A binder for this site on the endoribonuclease YbeY from Chromohalobacter salexigens has to suit two kinds of surface at once: strands rich in acidic and polar side chains, and a neighboring loop of prolines, leucines and phenylalanine. A target helix adds both polar and nonpolar groups.

Target sequence: MTPDIDRQVALETATELLPTQADLEAWVGAVLARHPDTDRHELSVRFVTADESQALNRDYRGKDKPTNVLSFPFEAPPGLPLALLGDLAICHAVVVDEAAEQGKPLAHHYAHMVIHGTLHLLGYDHIDDREAEEMEALERELLAHFAIGDPYAE

Starting 70-residue minibinder: MTPAELIREHPGYARRLRRVVRAYIAYDEGEGASEAEIRAEAERRLRRMPIRRGFGLAAEQLPELIRLLR

Predicted structure:
Amino acid sequence: MTPDIDRQVALETATELLPTQADLEAWVGAVLARHPDTDRHELSVRFVTADESQALNRDYRGKDKPTNVLSFPFEAPPGLPLALLGDLAICHAVVVDEAAEQGKPLAHHYAHMVIHGTLHLLGYDHIDDREAEEMEALERELLAHFAIGDPYAE
Amino acid sequence: MTPAELIREHPGYARRLRRVVRAYIAYDEGEGASEAEIRAEAERRLRRMPIRRGFGLAAEQLPELIRLLR
């Protein structure tokens, strides 16, 4: 299933380093290919400043700091036939800092953030150990499809 | 930003909002809701969509947004 992605850039500078529309379609498409039972394939991906990330994280997660990716799943009433997954808010500055700290290419870290966020939109969670192992295993497999190394390797 | 500006400047996002608004309205009409109930429910659902804050669209502007999306 081909994802329908509304790519939004809320940054004034350094926008050439962001994932392209094609990058997003490839990464989200790989996630959706592993979930053929869902018809939900529409999402927005918004690249935000640290200030916007912090405000969202504070208001919706109770943490007053910017973060790498926030996932906002769309919650519809029962029986409402919408193809909407939800929205991702990705903080470029945090992703850049994390990629540098981890010694990985920025593009690889972005691929992980987008795949991770999309799995959250599909209802995956990593609060308990079983869910975390399942989600992380799938992330490793999806990233390997793009020749990207295991983000959880030590 | 105003609802009209959002629709003009972010047409992809506006198309998604339009589908959401119209689907909720059709569902509530099929359940027999009054026009007042339909508008109130659509507004309540849009208020819970956090990304609208990034566009600077205030909650009191939602009735006009719904009107333009219908």
């Amino acid at each position: 299933m081909t994802p329908d992605i509304d790519r939004q850039v809320a940054l004034e500078t350094a926008t050439e380093l962001l994932p392209t529309q094609a990058d997003l379609e490839a990464w989200v498409g790989a996630v959706l290919a592993r979930h053929p039972d869902t018809d939900r394939h529409e999402l927005s991906v918004r690249f935000v400043t640290a200030d916007e990330s912090q405000a969202l994280n504070r208001d919706y997660r109770g943490k007053d700091k910017p973060t790498n990716v926030l996932s906002f799943p769309f919650e519809a009433p029962p029986g409402l036939p919408l193809a909407l997954l939800g929205d991702l808010a990705i903080c470029h500055a945090v992703v850049v800092d994390e990629a540098a700290e981890q010694g990985k290419p920025l593009a690889h870290h972005y691929a992980h953030m987008v795949i991770h966020g999309t799995l959250h939109l599909l209802g995956y969670d990593h609060i308990d150990d079983r869910e975390a192992e399942e989600m992380e295993a799938l992330e490793r497999e999806l990233l390997a499809h793009f020749a990207i190394g295991d983000p959880y390797a030590e | 930003m105003t609802p009209a500006e959002l629709i003009r400047e972010h047409p992809g996002y506006a198309r998604r909002l339009r589908r959401v608004v119209r689907a909720y309205i059709a569902y509530d009409e099929g359940e027999g809701a009054s026009e007042a109930e339909i508008r109130a429910e659509a507004e309540r659902r849009l208020r819970r969509m956090p990304i609208r804050r990034g566009f600077g669209l205030a909650a009191e502007q939602l009735p006009e947004l719904i009107r333009l999306l219908r």

All structures and binding effects described here are computed, not measured. Each mutant is compared with the baseline, the best design so far, and its substitutions are kept only if predicted binding improves. Residues belong to the binder unless marked as the target's.

## Mutant 1: R53Q

Arg53, in a loop, forms a salt bridge with target Asp59. By the model's reckoning, R53Q binds more strongly, and it becomes the baseline. Gln53 hydrogen-bonds to the same aspartate and lies against target Leu56, suggesting that a neutral amide suits this partly nonpolar helix.

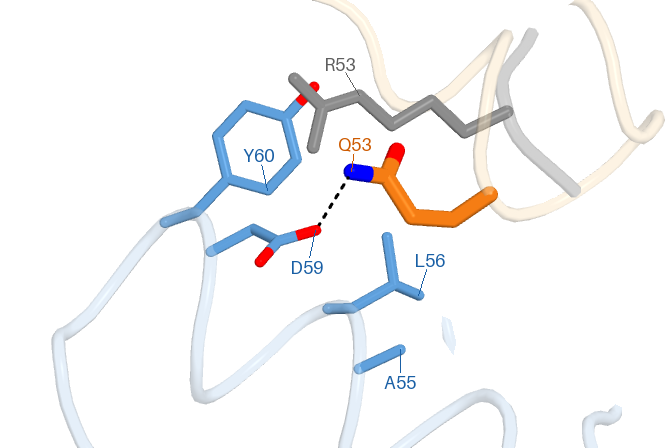
R53Q near target Leu56 and Asp59, with the old side chain gray, the new one orange and target residues blue. Throughout, dashed lines are the polar contacts of just the one model drawn; the text goes by what most predictions agree on, which may be fewer bonds.

## Mutant 2: M49R

Loop residue Met49 hydrogen-bonds through its backbone to target Tyr60. Predicted binding after M49R is weaker. Arg49 pairs with target Asp87, but Arg16 and Tyr24 lose hydrogen bonds to the target backbone, which may outweigh that gain.

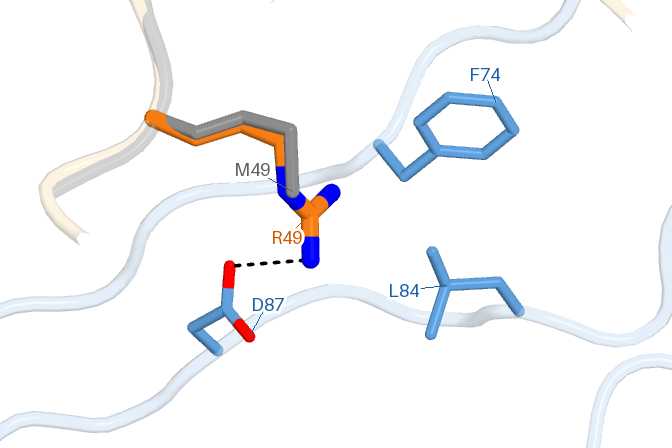
M49R near target Phe74, Leu84 and Asp87.

## Mutant 3: Y24A+R47L

Tyr24, on helix 2, rests on target Phe74 and Pro77 and hydrogen-bonds to the backbone of target Glu75. On helix 3, the Arg47 backbone bonds to target Tyr60. The computed effect of Y24A+R47L is roughly neutral. Both positions largely disengage, but Arg45 takes up contacts with target Glu75 and Pro77, possibly compensating.

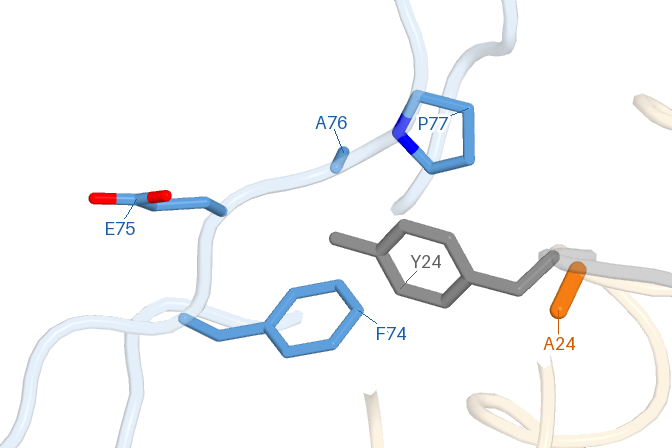
Y24A near target Phe74, Glu75 and Pro77.

## Mutant 4: F55Q

Loop residue Phe55 only grazes target Gln8 and Arg46. The model rates F55Q a weaker binder than the baseline. The mutant cannot be placed reliably, so contacts offer no explanation.

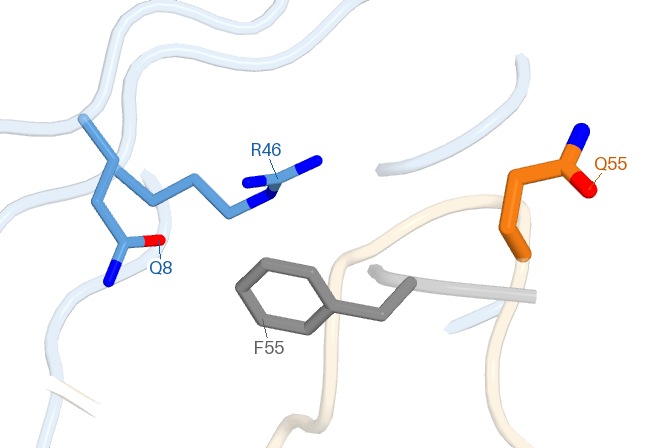
F55Q laid onto the earlier design's pose, near target Gln8 and Arg46.

## Mutant 5: V20L+Y24F

Val20, on helix 2, shares target Phe74 with Tyr24. Modelled binding after V20L+Y24F is about the same. Leu20 also reaches target Leu82 and Leu84, while Phe24 loses target Pro77 and, lacking a hydroxyl, the hydrogen bond. Gains and losses may cancel.

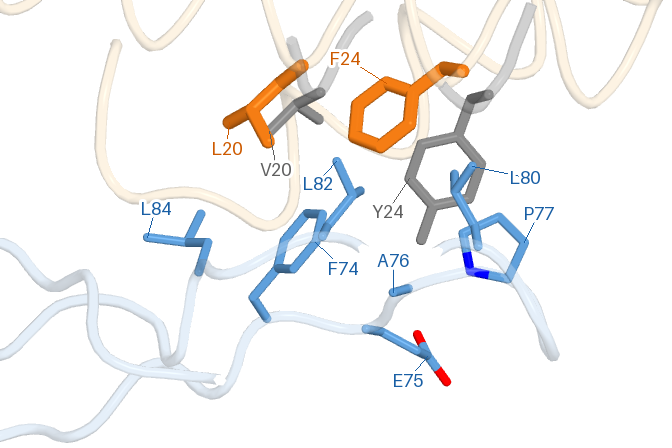
V20L+Y24F near target Phe74, Pro77, Leu82 and Leu84.

## Mutant 6: R16L+Y27F

On helix 2, Arg16 touches target Leu43 and Leu84, bonding to the former's backbone, and Tyr27 covers target Pro77 and Pro78. The prediction for R16L+Y27F is favorable, and both substitutions are kept.

Leu16 sits against target Glu42 and Leu84, Phe27 retains both prolines, and Tyr13 newly engages target Asp6, Ser44 and Asp87. The shorter leucine may let the helix settle onto the strands, although neither substitution is tested alone.

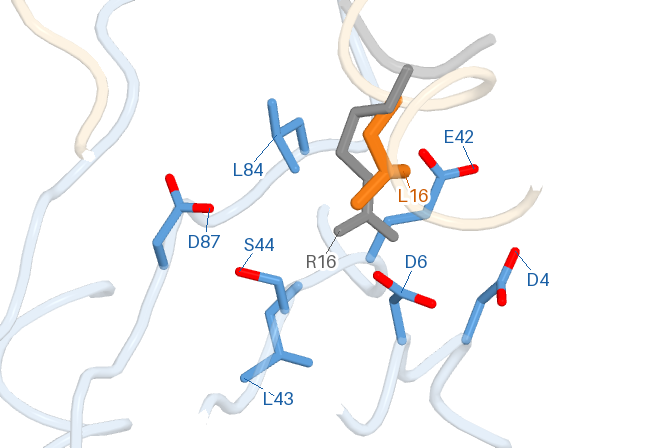
R16L near target Glu42, Leu43 and Leu84.

## Mutant 7: A23V+F27L

Ala23, on helix 2, fits against target Pro77 and Leu82, and Phe27 covers the target's proline pair. A23V+F27L is predicted to be a far weaker binder. No reliable pose emerges, so crowding by valine and loss of the ring remain conjectures.

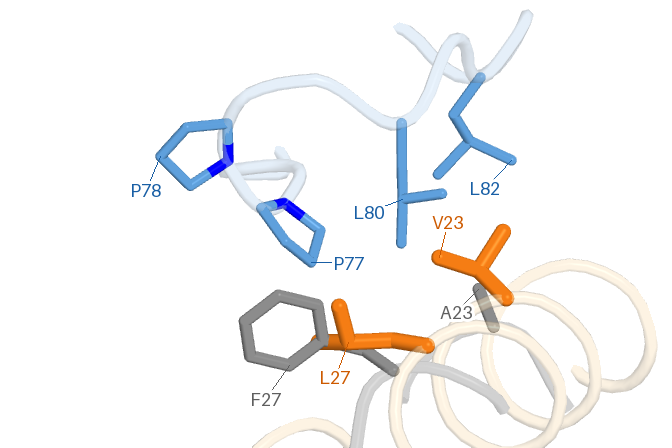
A23V+F27L with target Pro77, Pro78, Leu80 and Leu82.

## Mutant 8: M49R

Met49 still offers only its backbone bond to target Tyr60. Computed binding after M49R is stronger, and the substitution is kept. Arg49 again pairs with target Asp87, but now also lies on target Phe72 and hydrogen-bonds to the backbone of target Phe72 and Pro73.

This design differs from mutant 2 only by R16L+Y27F, which plausibly allows a fit that better satisfies the guanidinium group's several donors. A substitution's value can thus depend on the rest of the interface.

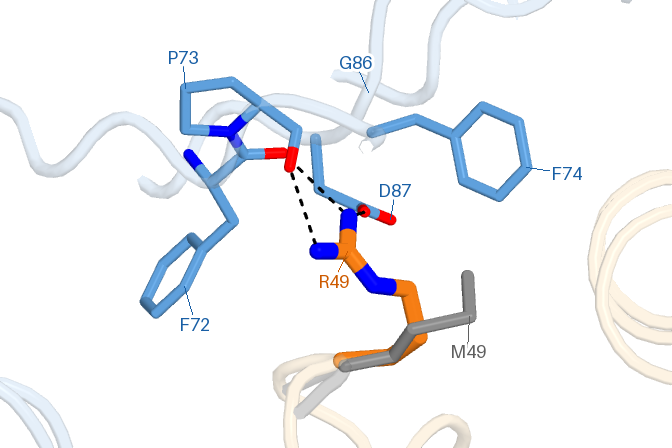
M49R near target Phe72, Pro73 and Asp87.

## Mutant 9: R48F+F55Y

Arg48, on helix 3, forms a salt bridge with target Glu75, and Phe55 leans on target Arg46. The model's call on R48F+F55Y is strongly unfavorable. Phe48 meets target Tyr60, and Tyr55 hydrogen-bonds to target Gln8 and Arg46. These gains may not repay the lost salt bridge, though either substitution could be responsible.

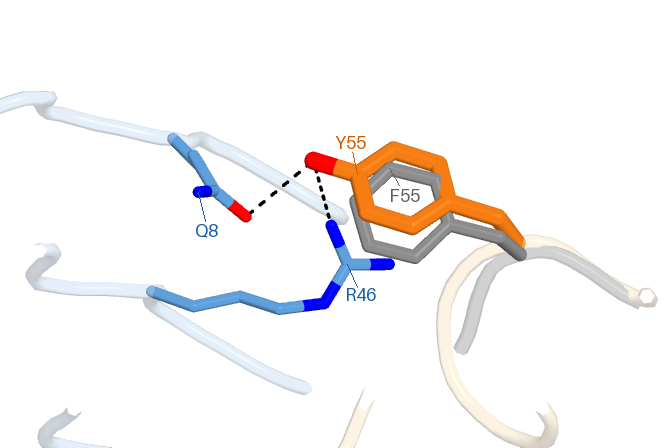
F55Y near target Gln8 and Arg46.

## Mutant 10: D28T+E29R

Asp28 and Glu29, on helix 2, make no lasting contact with the target. By the model's estimate, D28T+E29R is a stronger binder, and it becomes the baseline. The new residues also stay clear, so contacts do not explain the gain. A more positive charge may suit this acidic target.

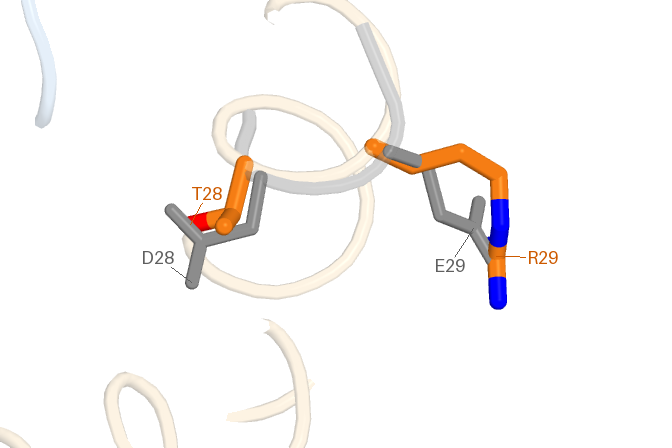
D28T+E29R, with no target residue close enough to draw.

## Mutant 11: R49M

The Arg49 side chain engages target Phe72, Pro73 and Asp87. Predicted binding after R49M is far weaker. Methionine keeps only the backbone bond to target Tyr60, which points to the importance of arginine's polar network.

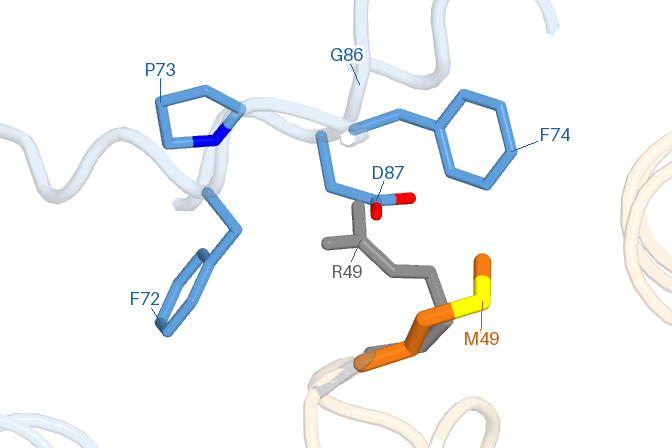
R49M near target Phe72, Pro73 and Asp87.

## Mutant 12: Y24S

Tyr24 spans target Phe74, Glu75 and Pro77. The computed verdict on Y24S is strongly unfavorable. Serine appears too short to reach them, and Arg45 trades its salt bridge with target Glu75 for a bond to that residue's backbone. Since alanine is tolerated in mutant 3, the need for a ring probably depends on the surrounding sequence.

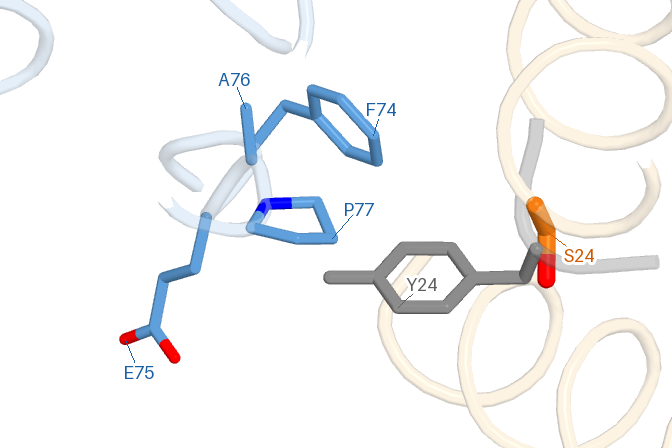
Y24S near target Phe74, Glu75 and Pro77.

## Mutant 13: R49D

Arg49 pairs with target Asp87. The model makes R49D a far weaker binder. Asp49 loses arginine's bonds and sets one negative charge beside another, a likely source of repulsion. Tyr13 also loses its hydrogen bond to target Asp87.

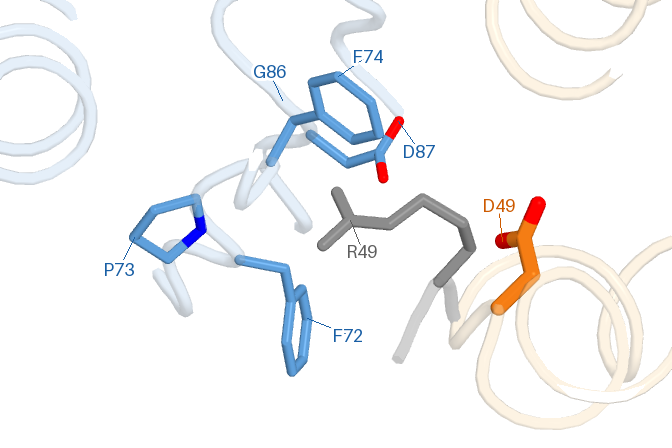
R49D near target Phe72, Pro73 and Asp87.

## Mutant 14: Y13M+Y24Q

Tyr13, on helix 2, touches target Ser44 and hydrogen-bonds to target Asp87, while Tyr24 holds the target loop. Expected binding after Y13M+Y24Q is much weaker. Met13 retains only its backbone bond to target Asp6, and Gln24 merely brushes the loop. Losing either ring or hydroxyl could contribute.

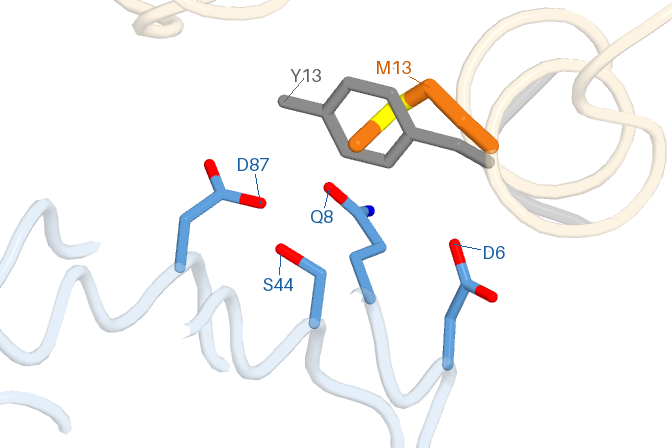
Y13M near target Asp6, Ser44 and Asp87.

## Mutant 15: Y24T+F55L

Tyr24 lies along the target loop, and Phe55 against target Arg46. The prediction for Y24T+F55L is strongly unfavorable. Both smaller side chains hardly reach the target, and Ala23 and Phe27 each lose a proline contact. Looser packing is the likely cause, but the substitutions cannot be separated.

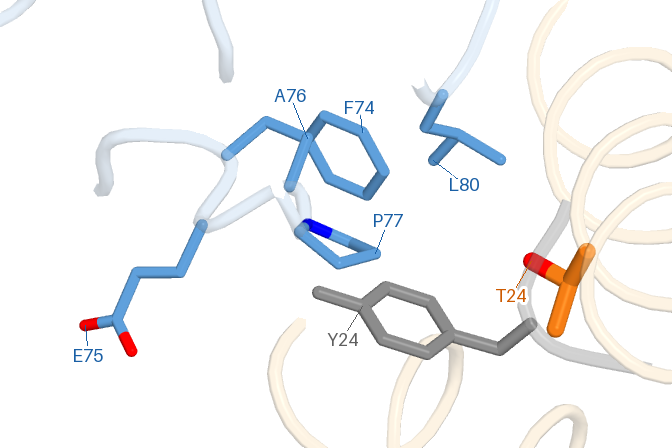
Y24T near target Phe74, Pro77 and Leu80.

## Mutant 16: F27I+R49Y

Phe27 covers target Pro77, Pro78 and Leu80, and Arg49 links target Asp87 to the nearby target backbone. In the model, F27I+R49Y binds far more weakly. Ile27 keeps only target Leu80, and Tyr49 meets only target Phe74. Both the uncovered prolines and the lost polar network probably matter.

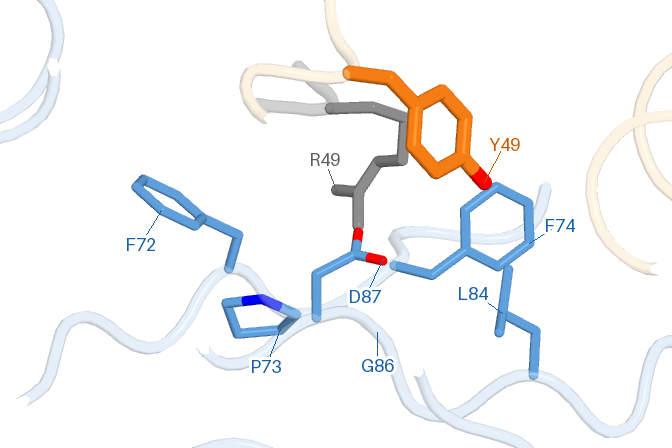
R49Y near target Phe72, Phe74 and Asp87.

## Mutant 17: V20F+Y24W

Val20 and Tyr24 both touch target Phe74, and the tyrosine bonds to the backbone of target Glu75. Predicted binding after V20F+Y24W is essentially unchanged. Phe20 keeps valine's contact, while Trp24 preserves the hydrogen bond and lies along target Glu75, Ala76 and Pro77. Another ring bearing a donor can apparently stand in for tyrosine.

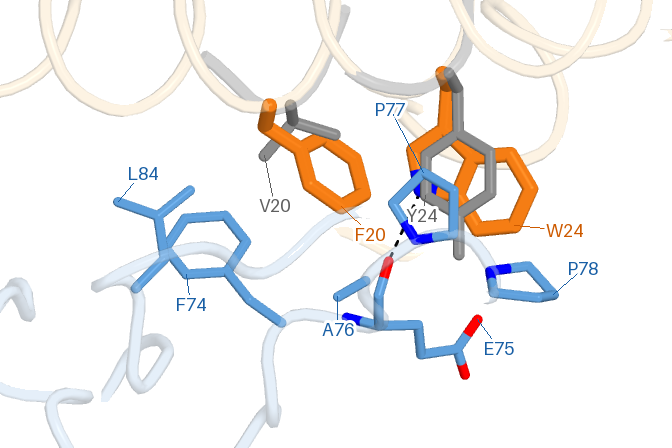
V20F+Y24W near target Phe74, Glu75, Ala76 and Pro77.

## Mutant 18: Y24F+R47K

Tyr24 hydrogen-bonds to the target loop, and the Arg47 backbone to target Tyr60. The modelled effect of Y24F+R47K is strongly unfavorable. Phe24 touches target Phe74, Pro77 and Leu80, but both hydrogen bonds disappear. Their loss may explain the drop, although Y24F is tolerated alongside V20L on an earlier baseline.

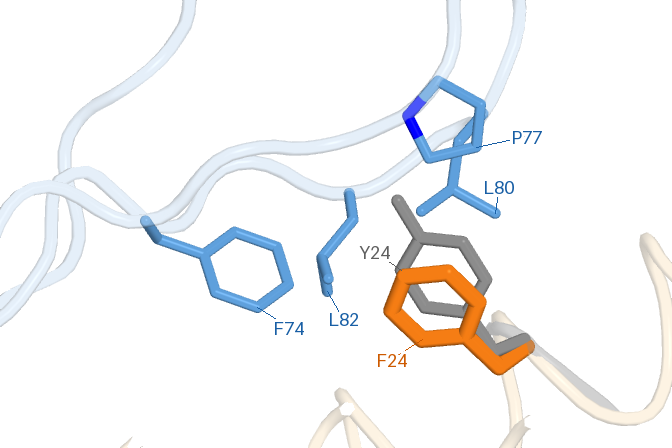
Y24F, with the old binder laid onto the new pose, near target Phe74, Pro77 and Leu80.

## Mutant 19: A23N+R47K

Ala23 nestles against target Pro77 and Leu82, and the Arg47 backbone bonds to target Tyr60. The model judges A23N+R47K a weaker binder. Lys47 keeps that bond here, whereas Asn23 only skims the target loop, suggesting that a larger, polar group fits this nonpolar spot poorly. A contribution from lysine cannot be excluded.

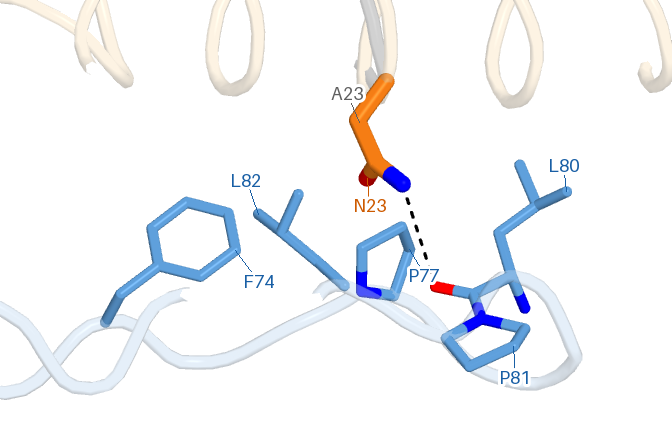
A23N near target Pro77, Leu80 and Leu82.

## What the target favors

The best design is mutant 10, carrying R16L+Y27F+D28T+E29R+M49R+R53Q, and it is predicted to bind far more strongly than the starting design.

Final sequence: MTPAELIREHPGYARLLRRVVRAYIAFTRGEGASEAEIRAEAERRLRRRPIRQGFGLAAEQLPELIRLLR

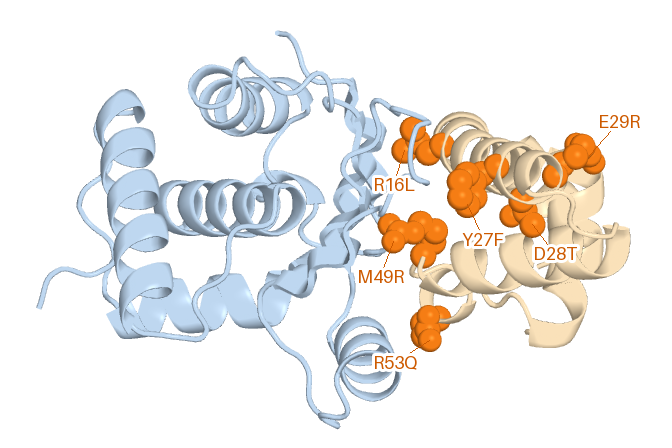
The final complex, with the target pale blue, the binder pale orange and side chains that differ from the start as orange spheres.

The predictions favor a largely nonpolar helix face against the target's proline-rich loop: leucine at 16, a hydrophobic residue at 20, a small alanine at 23, an aromatic hydrogen-bond donor at 24 and an aromatic ring at 27. Polar contacts complete the interface. Tyr13 and Arg49 converge on target Asp87, with arginine favored only once R16L+Y27F is present. Arg45 and Arg48 pair with target Glu75, and Gln53 suits target Leu56 and Asp59. Replacing the acidic pair at 28 and 29 also helps predicted binding.

In this final setting, the predictions argue most clearly against methionine or aspartate at 49 and serine at 24. Enlarging Ala23 or replacing Tyr13, Phe27, Arg48 or Phe55 also looks unfavorable, though that evidence comes mostly from paired substitutions.